# Side-chain substitutions in a minibinder against HypA

The target was the hydrogenase maturation factor HypA from Helicobacter.

Target sequence: MHELSIVNALLDQACEIATQHQATKVHKIIISVGERSGVDIGLLRRTFETFKSEFALCQNTLLESIYEPVEILCKECNTQSLAQDMQYAICPKCQSQNVEIVKGMELLLLSLELDS

Starting binder sequence: KRIILRFDISDILPFMSEAKMRRMSEIAISRLKNAKEKGADKEEIQEILEIIEDLLDIFDKFRIKSSSKDWFIREVERALQ

All structures and outcomes here were predicted by computer, and none was tested experimentally.

## Design 1: p.Asp54Asn

With p.Asp54Asn in the binder's second helix, binding was predicted to stay about the same. Asp54 had touched target His2 and hydrogen-bonded to the backbone of Glu3 and Leu4, despite Glu3's like charge. Asparagine removed that repulsion but engaged only Leu4, so gain and loss may have cancelled. The starting sequence remained the incumbent, the best design so far and the basis for the next.

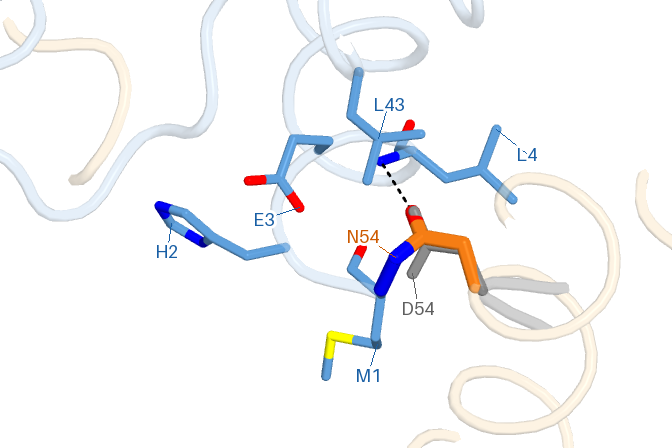
The p.Asp54Asn site, with the old side chain in gray, the new one in orange, and target residues including His2, Glu3 and Leu4 in blue. Only one of the repeated predictions is pictured each time, with dashes for its possible hydrogen bonds; the discussion ignores those that don't recur across predictions.

## Design 2: p.Ile12Val

The model suggested that p.Ile12Val left recognition essentially unaffected. In the binder's loop, Ile12 had rested against target Ala9 and Gln13, which the shorter valine hardly reached. That packing apparently contributed little, and the incumbent stayed.

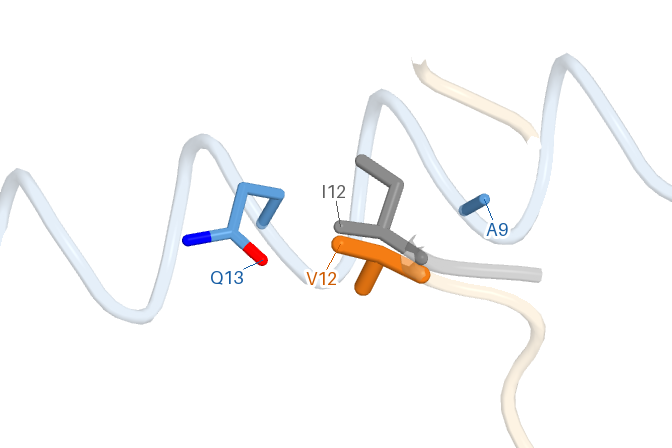
Binder p.Ile12Val beside target Ala9 and Gln13.

## Design 3: p.Ile3Leu + p.Arg31Met

Against the incumbent, p.Ile3Leu + p.Arg31Met tied on predicted binding. In the binder's strand, leucine preserved the contacts with target His21, Leu112 and Leu114. In its first helix, methionine replaced a hydrogen bond to target Thr50 with packing, perhaps an even trade. Neither substitution was kept.

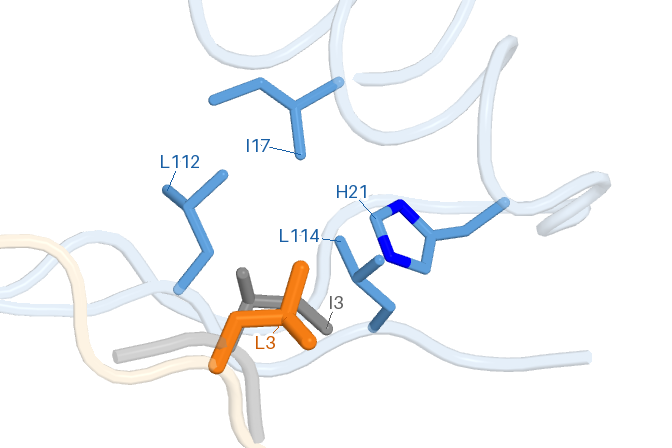
Binder p.Ile3Leu among target Ile17, His21, Leu112 and Leu114.

## Design 4: p.Ile9Val

Modelled binding after p.Ile9Val moved neither up nor down. This loop residue lost touch with target Leu10 but still met Leu107, Leu108 and Leu109 and kept its backbone hydrogen bond to Leu107. Those contacts seemed sufficient, though the tie left isoleucine in place.

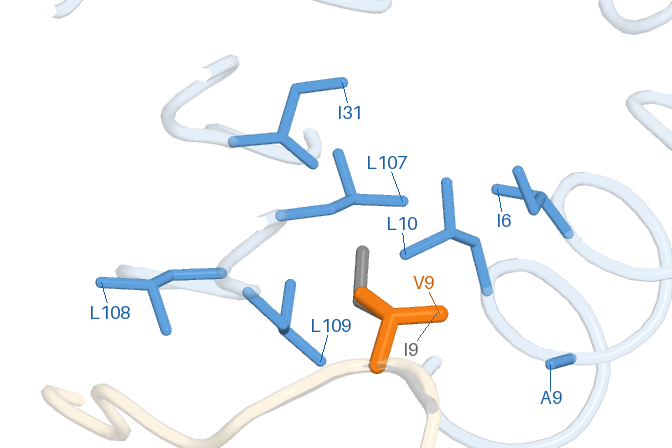
Binder p.Ile9Val with target residues including Leu10, Leu107, Leu108 and Leu109.

## Design 5: p.Asp8Phe + p.Glu50Lys

When p.Asp8Phe + p.Glu50Lys was applied, binding was predicted to weaken. In the loop, phenylalanine removed a like charge near target Glu106 and lay against Glu106 and Leu108. In the second helix, lysine gave up the salt bridge to target Arg46, which paired with binder Glu47 instead. Losing the original bridge may have hurt, but neither substitution was tested alone. Both were dropped.

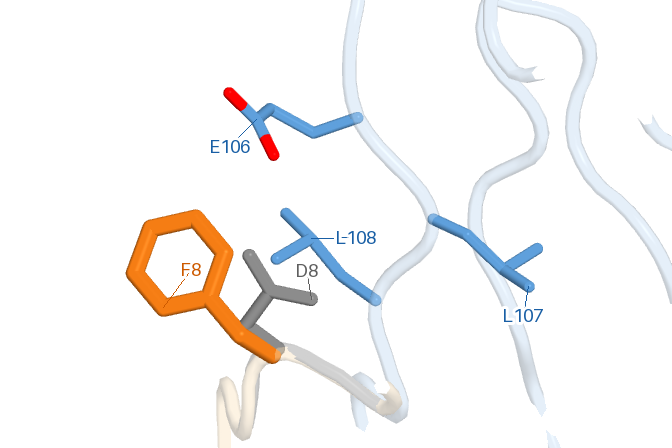
Binder p.Asp8Phe near target Glu106, Leu107 and Leu108.

## Design 6: p.Arg6Leu

The model suggested that p.Arg6Leu hindered recognition, so arginine stayed. This loop position kept its backbone hydrogen bonds to target Leu109 and Leu110 but stopped packing against Leu110. A hydrophobic side chain thus gained nothing from the nearby leucines, although the contacts alone did not establish why it did worse.

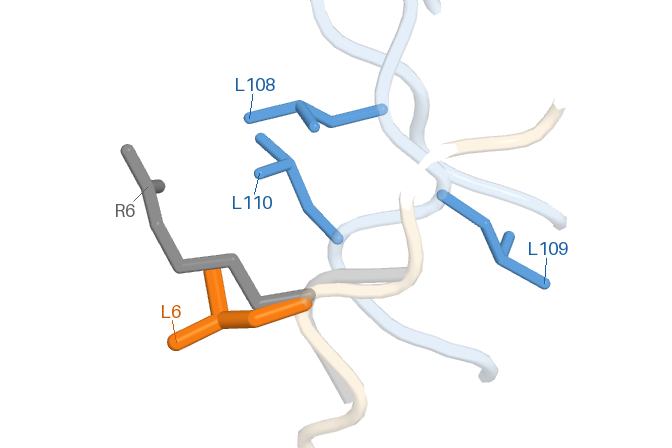
Binder p.Arg6Leu alongside target Leu108, Leu109 and Leu110.

## Design 7: p.Glu47Lys

On predicted binding, p.Glu47Lys drew level with the incumbent and was not adopted. Lysine in the second helix still leaned on target Arg46, now placing two positive charges close together. Binder Glu50 kept its salt bridge to Arg46, which may explain the tolerance.

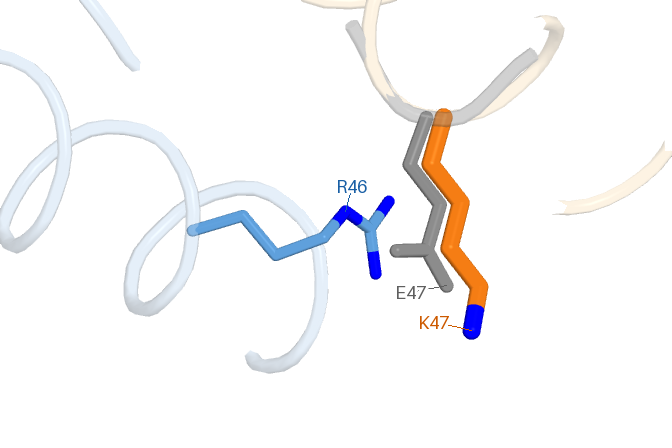
Binder p.Glu47Lys next to target Arg46.

## Design 8: p.Ile3Val + p.Glu50Lys

Computed binding after p.Ile3Val + p.Glu50Lys moved downward, and the pair was discarded. Valine preserved the strand's contacts, whereas Lys50 lost the salt bridge to target Arg46 and only grazed Leu43. Both designs containing p.Glu50Lys had now lost, which implicated it without isolating it. The replacement bridge from binder Glu47 appeared again but apparently could not compensate.

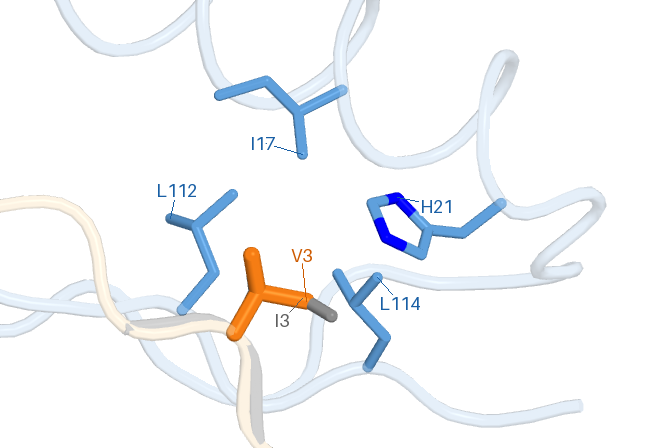
Binder p.Ile3Val among target Ile17, His21, Leu112 and Leu114.

## Design 9: p.Asp54His

With p.Asp54His, the hold on the target was predicted to weaken. Histidine made little contact with target His2, Glu3 and Leu4 and formed no hydrogen bond to their backbone. Since asparagine had kept the Leu4 bond and tied, the site probably suited a small acceptor for the exposed backbone amides at the start of the target's helix. Asp54 stayed.

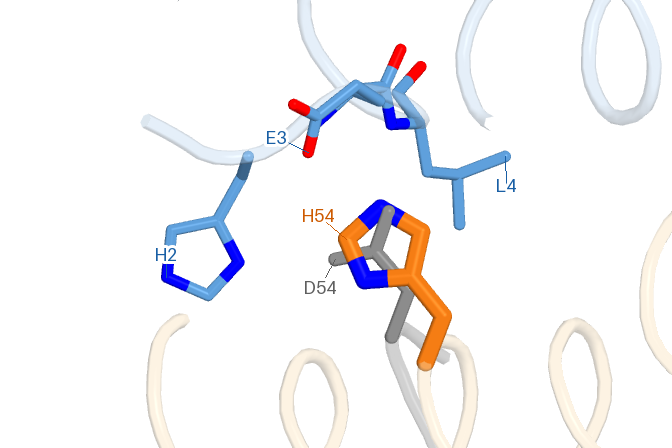
Binder p.Asp54His by target His2, Glu3 and Leu4.

## Design 10: p.Arg6Glu

The model indicated that p.Arg6Glu made little difference to recognition, and the incumbent stood. Like leucine, glutamate kept the backbone bonds and lost the packing against target Leu110, so that loss could not by itself explain leucine's result. The position may simply have preferred a polar side chain of either charge.

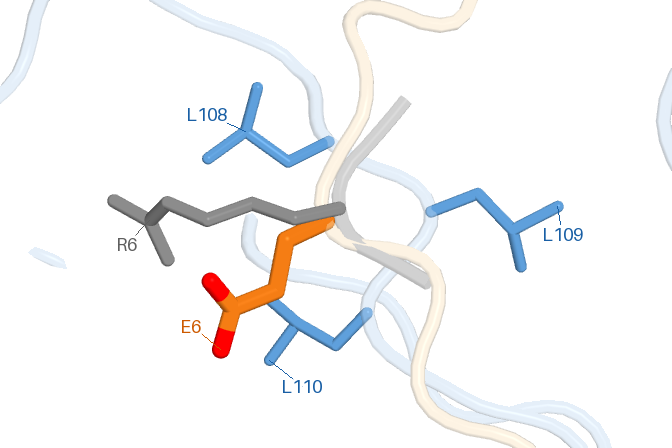
Binder p.Arg6Glu alongside target Leu108, Leu109 and Leu110.

## Design 11: p.Met16Leu

Against the incumbent, p.Met16Leu was a predicted tie. Leucine in the loop touched target Asn8 as methionine had, suggesting that these similarly sized hydrophobic residues were interchangeable here. Methionine was retained.

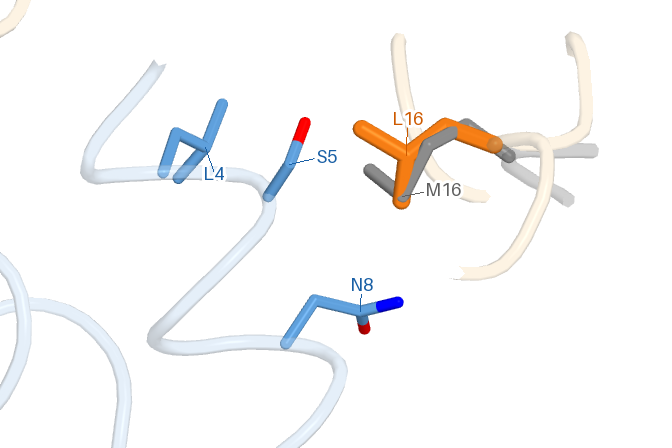
Binder p.Met16Leu near target Leu4, Ser5 and Asn8.

## Design 12: p.Met24Trp

Per the model, binding after p.Met24Trp moved upward. From the first helix, tryptophan met the same target residues as methionine: Leu4, Asn8, Phe51 and Phe55. Its broad, rigid ring probably filled this largely hydrophobic site more completely and suited the aromatic neighbours. This design became the incumbent.

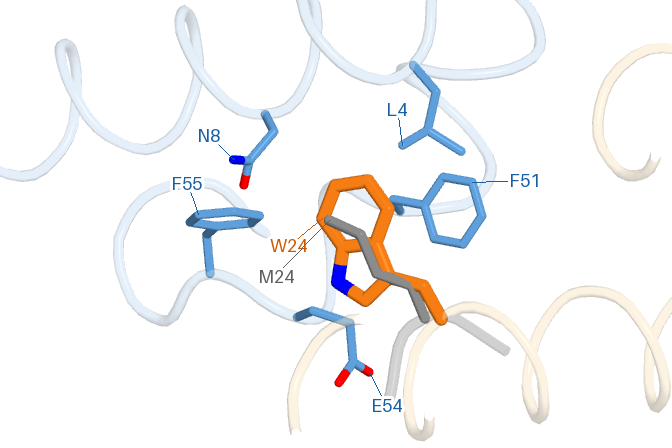
Binder p.Met24Trp among target Leu4, Asn8, Phe51, Glu54 and Phe55.

## Design 13: p.Lys1Gly

When p.Lys1Gly was applied to the new incumbent, binding was expected to persist unchanged. The strand's first residue held target Leu114 through a backbone hydrogen bond, which glycine also made. The side chain seemed dispensable, but removing it brought no gain and Lys1 stayed.

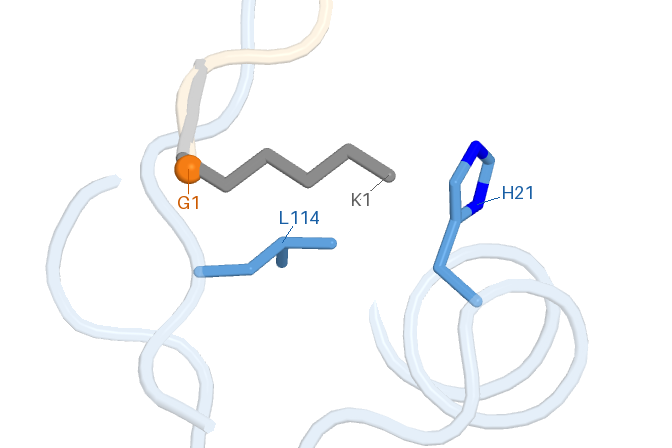
Binder p.Lys1Gly near target His21 and Leu114.

## Design 14: p.Ile4Val + p.Phe15Tyr

The model suggested that p.Ile4Val + p.Phe15Tyr did not appreciably affect recognition. Strand position 4 only brushed target Leu110 and Ser111 with either residue, while loop position 15 kept its backbone hydrogen bond to target Asn8. Neither side chain appeared to do much at the interface, and neither substitution was carried forward.

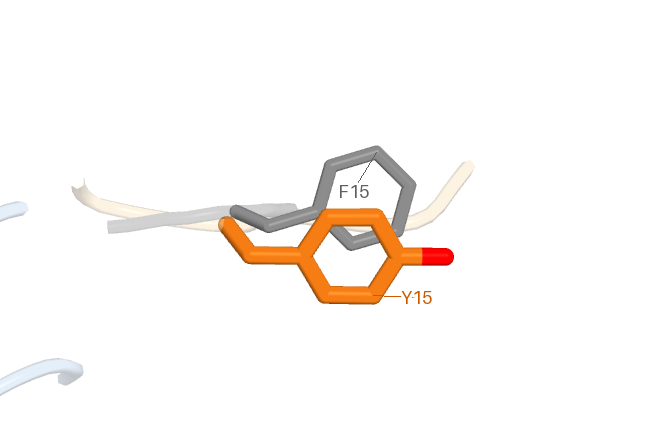
Binder p.Phe15Tyr, with no target residue near enough to be shown.

## Design 15: p.Ile3Tyr + p.Ile27Thr

Against the incumbent, p.Ile3Tyr + p.Ile27Thr lost heavily on predicted binding and was rejected. Tyrosine kept isoleucine's contacts with target His21, Leu112 and Leu114. In the first helix, threonine still touched target Phe51 but exchanged packing against Glu54 for a hydrogen bond, and binder Arg23 also lost its packing there. A smaller polar residue may have weakened the hydrophobic patch, or tyrosine may have been too bulky; the pairing left the cause open.

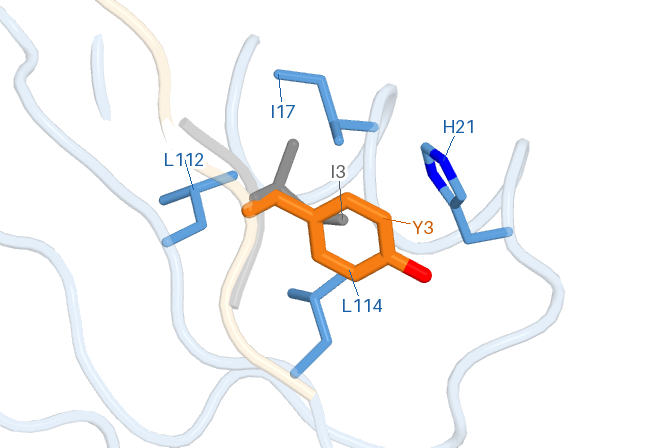
Binder p.Ile3Tyr among target Ile17, His21, Leu112 and Leu114.

## Design 16: p.Lys20Arg + p.Lys61Asp

Relative to the incumbent, modelled binding rose after p.Lys20Arg + p.Lys61Asp. In the first helix, arginine kept lysine's hydrogen bond to target Asn8 and salt bridge to Asp12, and also reached Phe55. In the second, aspartate hydrogen-bonded to target His2, which lysine had scarcely contacted. Either or both could have supplied the gain, and both were kept.

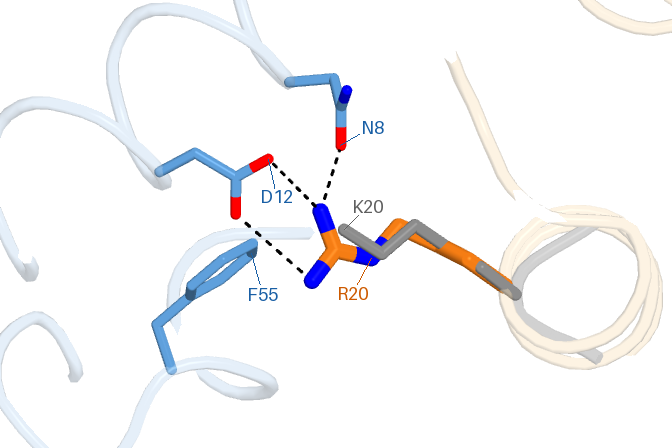
Binder p.Lys20Arg with target Asn8, Asp12 and Phe55.

## The final design: p.Lys20Arg + p.Met24Trp + p.Lys61Asp

Design 16 was the best overall. Its predicted binding was far better than that of the starting sequence, and its interface was modelled with confidence.

Final binder sequence: KRIILRFDISDILPFMSEARMRRWSEIAISRLKNAKEKGADKEEIQEILEIIEDLLDIFDDFRIKSSSKDWFIREVERALQ

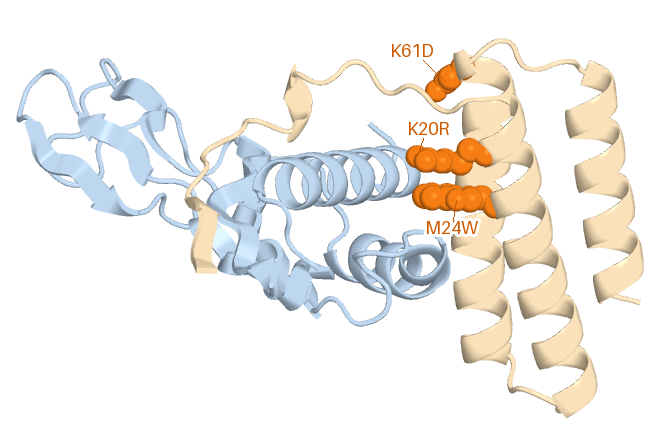
The whole final complex, with the target in pale blue, the binder in pale orange, and side chains that differ from the start as orange spheres.

## What the predictions favored

Along target Leu107 to Leu114, the predictions favored backbone pairing with the binder's opening strand and loop, supported by hydrophobic side chains at positions 3, 5, 7 and 9. Conservative swaps there brought no gain, and position 6 accepted either charge but fared worse with leucine.

In the binder's first helix, they favored a large aromatic residue at position 24, facing target Leu4, Phe51 and Phe55; this was the only gain traced to a single substitution. The best design flanked it with hydrophobic Ile27 and with Arg20, which reached both target Asp12 and Phe55.

In the second helix, they favored glutamate at position 50 opposite target Arg46, a small hydrogen-bond acceptor at 54 for the target's backbone, and possibly aspartate at 61 for target His2.

The predictions argued against leucine at binder position 6 and histidine at 54. On the less direct evidence of paired substitutions, they also argued against lysine at 50 and against combining tyrosine at 3 with threonine at 27.